User: The target is a MADF domain-containing protein from Endopterygota, and the binder is a nanobody. Both are numbered sequentially along the chains shown.
Target: MSSKEGDLYQQLFLAYKGSHADLPAQLCRKNANEIWKSAKEKLKNKEKFKEHINDVIRKFKVKATKKKATMLSYFTQRGVSPSRLRYDGI
Starting nanobody: EVQLQASGGGLVQPGGSLRLSCAASGITFSTYSMSWYRQAPGKQREVVATILRDGSTDYQDSVEGRFTISRDMAKNTVYLQMNSLKPEDTAVYFCNARLITISDEEYWGQGTQVTVSS

Here is the predicted structure of the unmutated complex.
């Protein structure tokens, strides 16, 4: 894996982890590996592979932002402190 | 329709064993990561064991060496073998199927109670 490709992988891992706060980091890494490996198997063209991974990264970041916005809206509407979010469950 | 049917819970003494089963319909295991979660009273639901699409596994530190996740692809069933059970393992156990993609599609079974008491 080239150093530029390794940087892209790290971005994927961090984006995945940021949208999956309920999962341990080790499992997030294994799941990111699965996404990466699957994309490599399906997308032999290097440019299409990068476009796909960047699209996946963007979508996970959007998902994490929507989670934050939803939680903030919930707090504002109900006056609940952020510390109570840890008890909402799945 | 996707359904996950968990079973095998019960009451057991410390040091005992139980085997949980989760039969799936409406999905094919080869495309999903399968997990067992547990939730004890007053605690957050936590992932305990996972078997990934490629067959590799991941365990919570507190259960590693005592619990074994496995699957039977022909029966579309995932198992959790729980050995050397401790009172702290008392919880409702849930099976979970997650499609590891951007959609992050996820399905849950109903819980099965595991109680470890002397």
């Amino acid at each position: 894996m080239s150093s530029k490709e390794g940087d892209l992988y790290q971005q994927l891992f961090l984006a995945y982890k940021g949208s999956h706060a309920d999962l341990p980091a080790q499992l997030c890494r294994k799941n990111a590996n699965e996404i990466w490996k699957s994309a490599k198997e399906k997308l032999k063209n290097k440019e299409k592979f990068k476009e796909h991974i960047n699209d996946v990264i963007r979508k996970f970041k959007v998902k994490a932002t929507k989670k934050k916005a939803t939680m903030l809206s919930y707090f504002t509407q109900r006056g609940v402190s952020p510390s109570r979010l840890r008890y909402d469950g799945i | 329709e996707v359904q996950l049917q968990a079973s095998g819970g019960g009451l057991v003494q410390p040091g005992g064993s139980l085997r949980l089963s989760c039969a799936a319909s409406g999905i094919t295991f080869s495309t999903y990561s399968m997990s067992w979660y547990r939730q004890a009273p007053g605690k957050q639901r936590e992932v305990v064991a996972t078997i990934l699409r490629d067959g590799s596994t991941d365990y919570q530190d507190s259960v590693e060496g005592r619990f074994t996740i496995s699957r039977d692809m022909a029966k579309n069933t995932v198992y959790l073998q729980m050995n050397s059970l401790k009172p702290e393992d008392t919880a409702v156990y849930f099976c979970n199927a997650r499609l590891i993609t951007i959609s992050d599609e996820e399905y849950w079974g109903q819980g099965t109670q595991v109680t470890v008491s002397s």
Every structure here is modelled and every effect on binding is computed from such models, not measured. The first trial is T50->F, in CDR2. What does it do?

Advisor: It comes out far behind in the prediction, so the start remains the running best. The binder's T50 is a small side chain resting against target L27. With F50, the model finds no dependable placement for the nanobody. Phenylalanine is also hydrophobic, so size is the likelier problem: the ring may be too bulky for this spot.

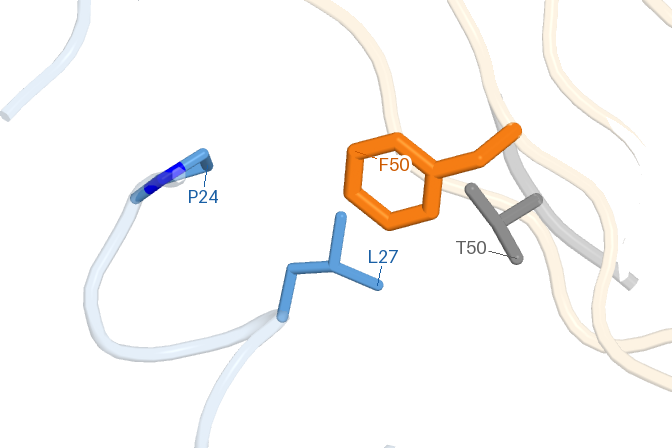
T50->F in close-up, with the old side chain gray, the new one orange and target residues P24 and L27 blue. Dashes in these pictures mark polar contacts in a single prediction; some don't hold up in repeat predictions, and the text doesn't count them.

User: Next is D58->Y, also in CDR2, tried on the starting design. How does swapping an acid for an aromatic ring fare?

Advisor: The modelled interface improves, and Y58 is carried forward. D58 forms a salt bridge with target K30 and a hydrogen bond to Q26. Y58 gives those up, and neighboring T57 loses its backbone hydrogen bond to K30. In return, the ring lies against P24, Q26, L27 and K30. A plausible reason is that a large aromatic surface suits a patch containing hydrophobic P24 and L27 better than a small charged group does.

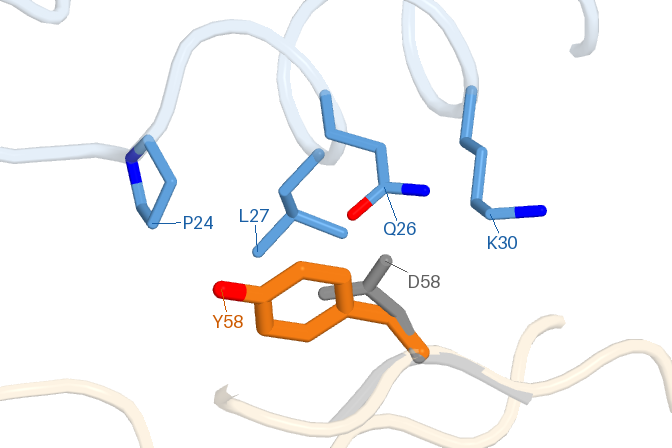
D58->Y beside target residues P24, Q26, L27 and K30.

User: On that running best, the trial is T31->N + Y32->A in CDR1. What do these two do?

Advisor: The pair is predicted to be advantageous and becomes part of the running best. Neither position has a steady target contact before or after, so the benefit isn't a direct one. The whole pose shifts: the binder's R53 gains a backbone hydrogen bond to target E34 and T101 settles against S38, while I102 leaves V56 and K59. The contacts don't show why this nets out well, and the two mutations aren't tested apart.

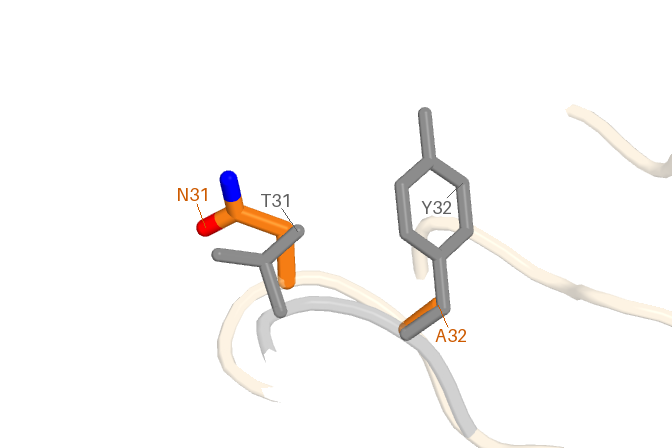
T31->N + Y32->A, with the old binder laid onto the new pose and no target residue close enough to be drawn.

User: Now D54->Q + T101->R, one in CDR2 and one in CDR3. D54 sits near target E34, so does losing its negative charge help?

Advisor: No, the predicted effect of the pair is strongly negative, and the running best stands. D54 is indeed uncomfortably near E34, but it also forms a salt bridge with target K37, which neutral Q54 cannot replace. T101 packs against E34 and S38; the longer R101 makes only loose contact there. R53 also loses its packing on E34, and Y58 its packing on K30. The lost charge pairing may contribute, but the trial can't divide the blame.

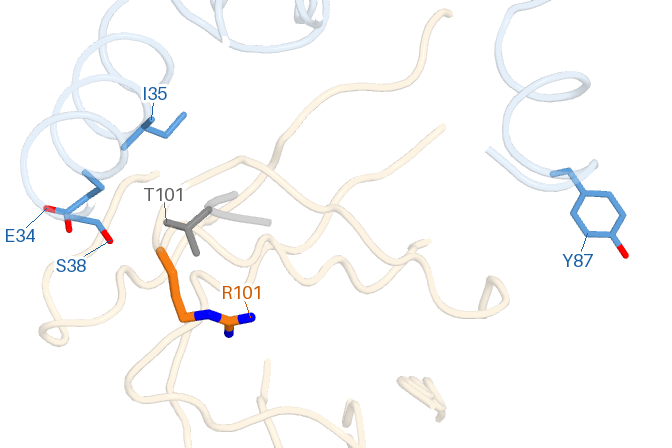
T101->R near target residues E34, I35, S38 and Y87.

User: The next trial is S33->T + I100->L + I102->M, spanning CDR1 and CDR3. What happens?

Advisor: The trio comes out behind, though not by a large margin, and is dropped. That is surprising from CDR3 alone. L100 keeps I100's packing on target N31, E34 and I35 and adds a backbone hydrogen bond to S38. M102, where I102 had no steady contact, packs on A39, K42, L43 and H52. Against that, S33's slight contact with E34 disappears, R53 loses its backbone hydrogen bond to and packing on E34, and Y58 leaves K30. The contacts alone don't settle why the losses outweigh the gains.

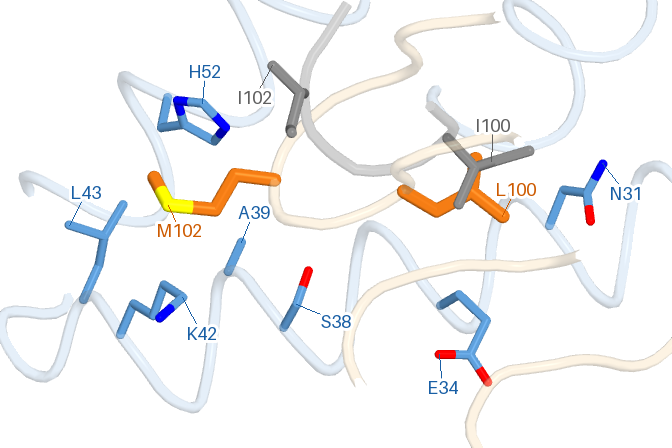
I100->L + I102->M with target residues N31, E34, S38, A39, K42, L43 and H52.

User: What about I100->V + I102->V + D104->A, all in CDR3 of the running best?

Advisor: This is predicted to be very damaging; no trustworthy pose emerges, and the running best is kept. D104 is a busy residue: it hydrogen-bonds to target Y16 and H20, packs on F60 and forms a salt bridge with K63. A104 can offer neither the charge nor the side-chain hydrogen bonds, which is a likely part of the problem. V100 is also smaller than the isoleucine that packs on N31, E34 and I35, so the cause remains shared.

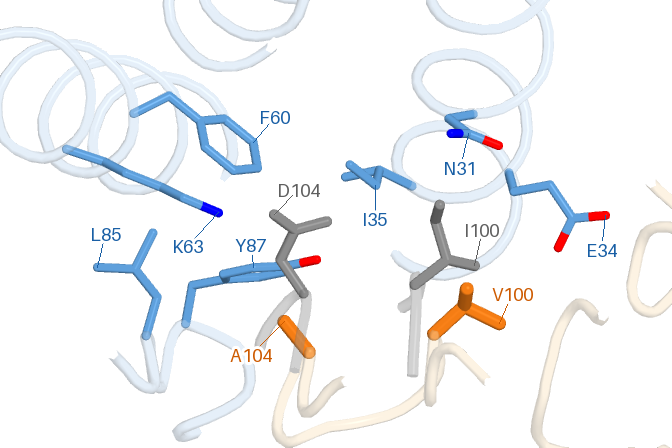
I100->V and D104->A, laid onto the earlier design's pose, with target residues N31, E34, I35, F60, K63, L85 and Y87.

User: Then I102->V + D104->R. Could a positive charge at 104 do the job instead?

Advisor: Apparently not: the pair falls far behind in the prediction. R104 has no steady target contact, so all of D104's links to Y16, H20, F60 and K63 are gone. An arginine would be expected to repel K63 rather than pair with it. V102 only grazes K59, and the shifted pose also costs I100 its packing on N31 and T101 its packing on S38. The running best is unchanged.

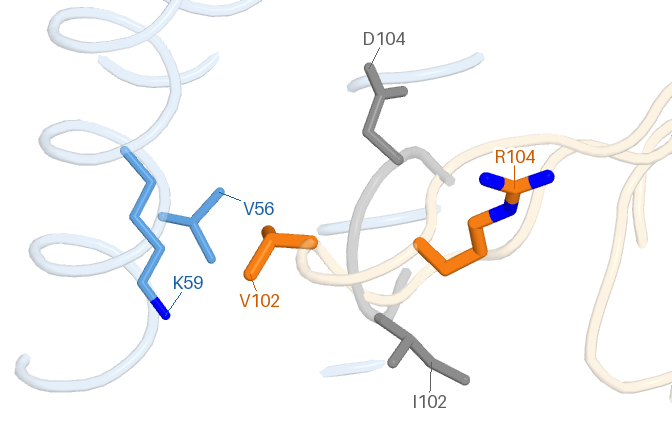
D104->R + I102->V, with the old binder laid onto the new pose near target residues V56 and K59.

User: Here is a single mutation, I102->M, on the same running best. Does methionine work by itself?

Advisor: Alone, it is predicted to be strongly harmful and isn't kept. Yet M102 gains plenty locally, packing on target S38, A39, K42, L43 and H52, with a backbone hydrogen bond to H52. The cost appears elsewhere: as the pose shifts, framework residue V47 loses P24 and L27, and L52 loses E34. One inference is that the new CDR3 contacts come at the expense of the hydrophobic contact around L27.

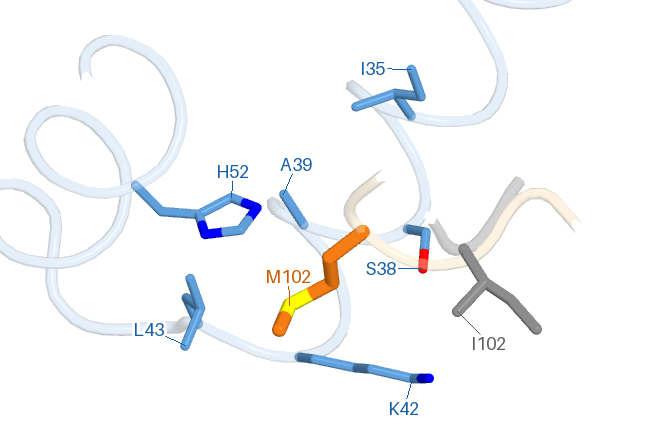
I102->M, with the old binder laid onto the new pose and target residues I35, S38, A39, K42, L43 and H52.

User: The next pair is R98->H + I100->P in CDR3. R98 lies close to target K63, so does removing that like charge pay?

Advisor: Not in this combination, which comes out far behind with no reliable pose. Histidine would usually carry less positive charge, but I100 changes too. Its isoleucine side chain packs on N31, E34 and I35, and the smaller proline may fill that site poorly. The running best stays, with the two effects unseparated.

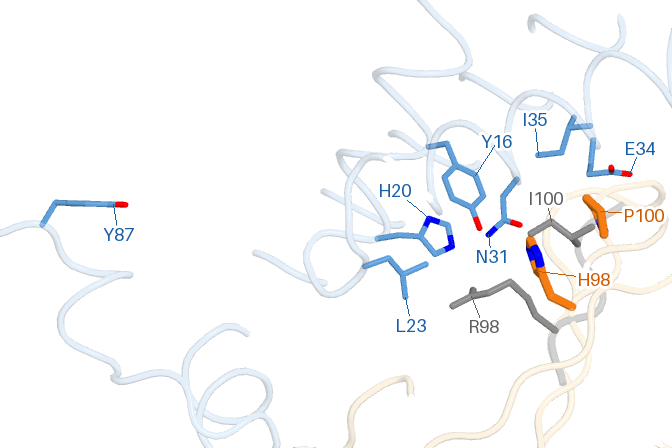
R98->H + I100->P near target residues Y16, H20, L23, N31, E34, I35 and Y87.

User: And D54->W + Y58->L + I102->L, across CDR2 and CDR3?

Advisor: The predicted effect is heavily negative, and the model cannot place the complex with confidence. W54 lacks the charge that D54 uses to pair with target K37. L58 is still hydrophobic but lacks the aromatic ring that Y58 lays over P24, Q26, L27 and K30. I102 has no steady contact to lose. Either CDR2 change could matter, and nothing is carried forward.

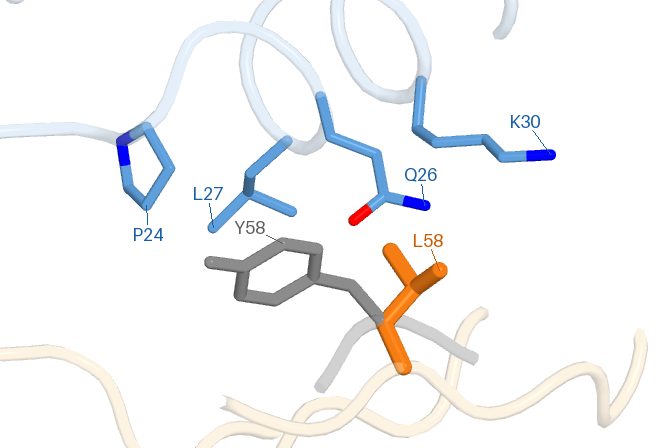
Y58->L beside target residues P24, Q26, L27 and K30.

User: What of S33->P + S103->G, in CDR1 and CDR3? Neither serine seems to do much.

Advisor: Even so, the modelled interface deteriorates badly, without a convincing pose, and the running best remains. S33 has only a slight contact with target E34, and S103 has no steady one. The contacts therefore don't explain the size of the drop, nor which mutation is responsible.

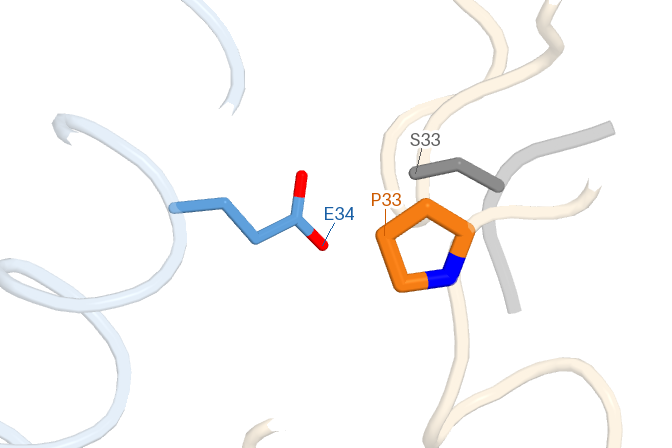
S33->P near target residue E34.

User: Next, L52->I + R53->K + S103->D. Is lysine an adequate stand-in for arginine at 53?

Advisor: The trio is predicted to be very damaging, although K53 keeps both its packing on and its salt bridge with target E34. What it loses is R53's backbone hydrogen bond to E34. I52 gives up L52's packing on K30 and E34 for faint contact with L27 and N31, and D103 touches nothing steadily. V47 also leaves L27, and Y58 leaves K30. Keeping the charge at 53 isn't enough here, but the trial doesn't isolate lysine's effect. The running best is retained.

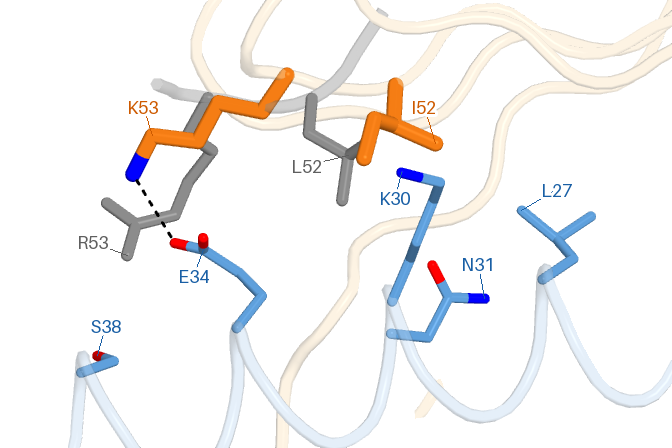
L52->I + R53->K with target residues L27, K30, N31, E34 and S38.

User: Now T50->W + T57->D + T101->H, replacing three threonines. What is the result?

Advisor: It lands far behind, again with no dependable placement, so the threonines stay. T50 packs on target L27, T57 lightly touches K30, and T101 packs on E34 and S38. Tryptophan at 50 is even larger than the phenylalanine that failed there alone, so bulk is a reasonable suspect. The other two changes can't be cleared.

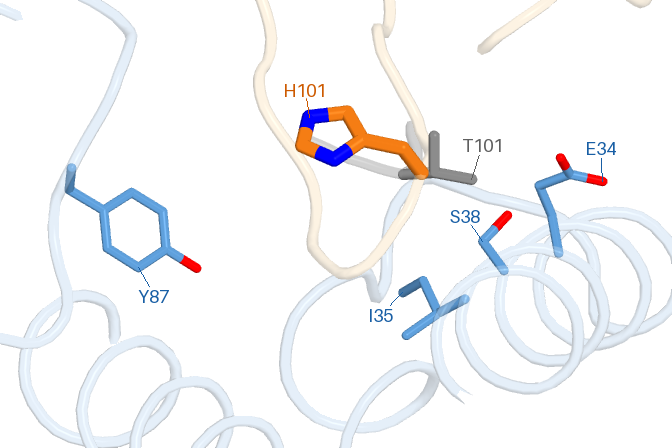
T101->H near target residues E34, I35, S38 and Y87.

User: The following trial is L99->D + S103->A in CDR3. Does an acid at 99 find a partner?

Advisor: It doesn't, and the pair is predicted to be strongly harmful. Neither L99 nor D99 has a steady target contact. A103 only brushes V56 and F60, while T101 loses its packing on S38 as the pose shifts. Such small changes don't account for so large a drop, and the running best is unaltered.

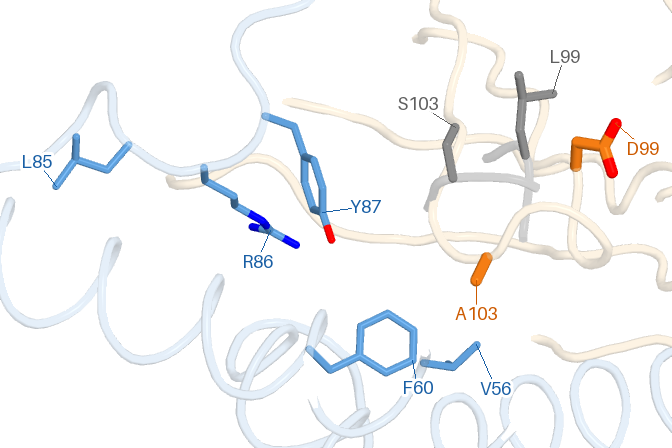
L99->D + S103->A near target residues V56, F60, L85, R86 and Y87.

User: Then L99->D + I100->L + I102->M on that same running best. How do these three behave together?

Advisor: Together they come out ahead and are carried forward. L100 maintains the packing on target N31, E34 and I35. M102 packs on A39, K42, L43 and H52, with a backbone hydrogen bond to H52. Elsewhere, V47 gains L23, R53 hydrogen-bonds to S38 and R98 to Y16, while L52 and R53's backbone lose contacts with E34. Methionine's flexible hydrophobic chain plausibly suits the A39 and L43 area, but M102 alone fell far behind, and D99 still touches nothing steadily. The credit belongs to the combination.

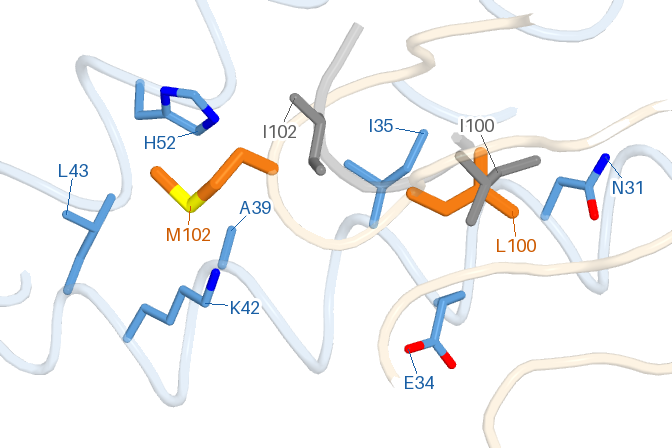
L99->D + I100->L + I102->M, showing L100 and M102 with target residues N31, E34, I35, A39, K42, L43 and H52.

User: On this new running best, the trial is R98->E + T101->R + D104->I. What changes?

Advisor: The prediction turns sharply negative, and none of the three is kept. E98 does well locally, with hydrogen bonds to and packing on target Y16 and H20. I104 packs on I35, V56 and F60 but loses D104's hydrogen bonds to Y16 and H20. R101 barely meets S38, whereas T101 hydrogen-bonds to K42 and pairs backbone to backbone with A39. Like charge between R101 and K42 may be part of the trouble. V47 also loses P24 and L27.

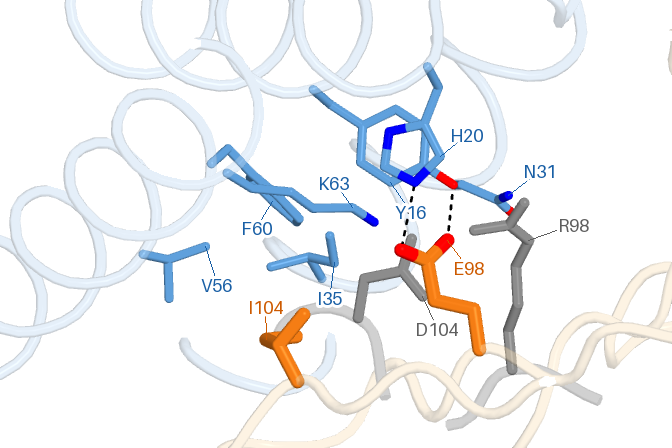
R98->E + D104->I with target residues Y16, H20, N31, I35, V56, F60 and K63.

User: Which design finishes as the best?

Advisor: The one carrying D58->Y, T31->N + Y32->A and L99->D + I100->L + I102->M. It is predicted to be far ahead of the start.
Final nanobody: EVQLQASGGGLVQPGGSLRLSCAASGITFSNASMSWYRQAPGKQREVVATILRDGSTYYQDSVEGRFTISRDMAKNTVYLQMNSLKPEDTAVYFCNARDLTMSDEEYWGQGTQVTVSS

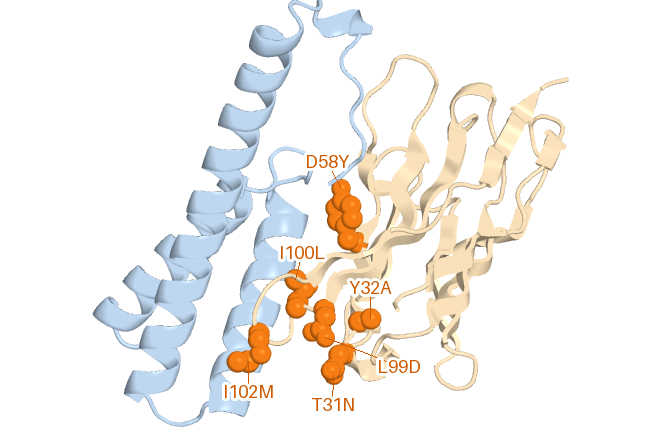
The whole final complex, with the target pale blue, the binder pale orange and the side chains that differ from the start as orange spheres.

User: So what does this target want from a binder?

Advisor: The predictions favor hydrophobic cover over target L23, P24 and L27, supplied by Y37, V47 and an aromatic Y58. Position 50 should stay small: F50 fails alone, and W50 fails in company. Near E34, R53 offers a positive charge; K53 keeps the salt bridge but appears only in a losing trio.

In CDR3, position 100 favors a full-sized hydrophobic side chain, I or L, against N31, E34 and I35; V and P occur only in failed combinations. M102 can cover A39, K42, L43 and H52, but only its combination with D99 and L100 comes out ahead. Keep T101 compact, since R and H appear only in losing trials. Keep the acid at D104, facing Y16 and H20: A, R and I all accompany large losses, though never alone.

Also avoid judging a mutation by its own contacts. N31 and A32 touch nothing steadily yet belong to a winning pair, while M102 alone gains contacts and still falls far behind.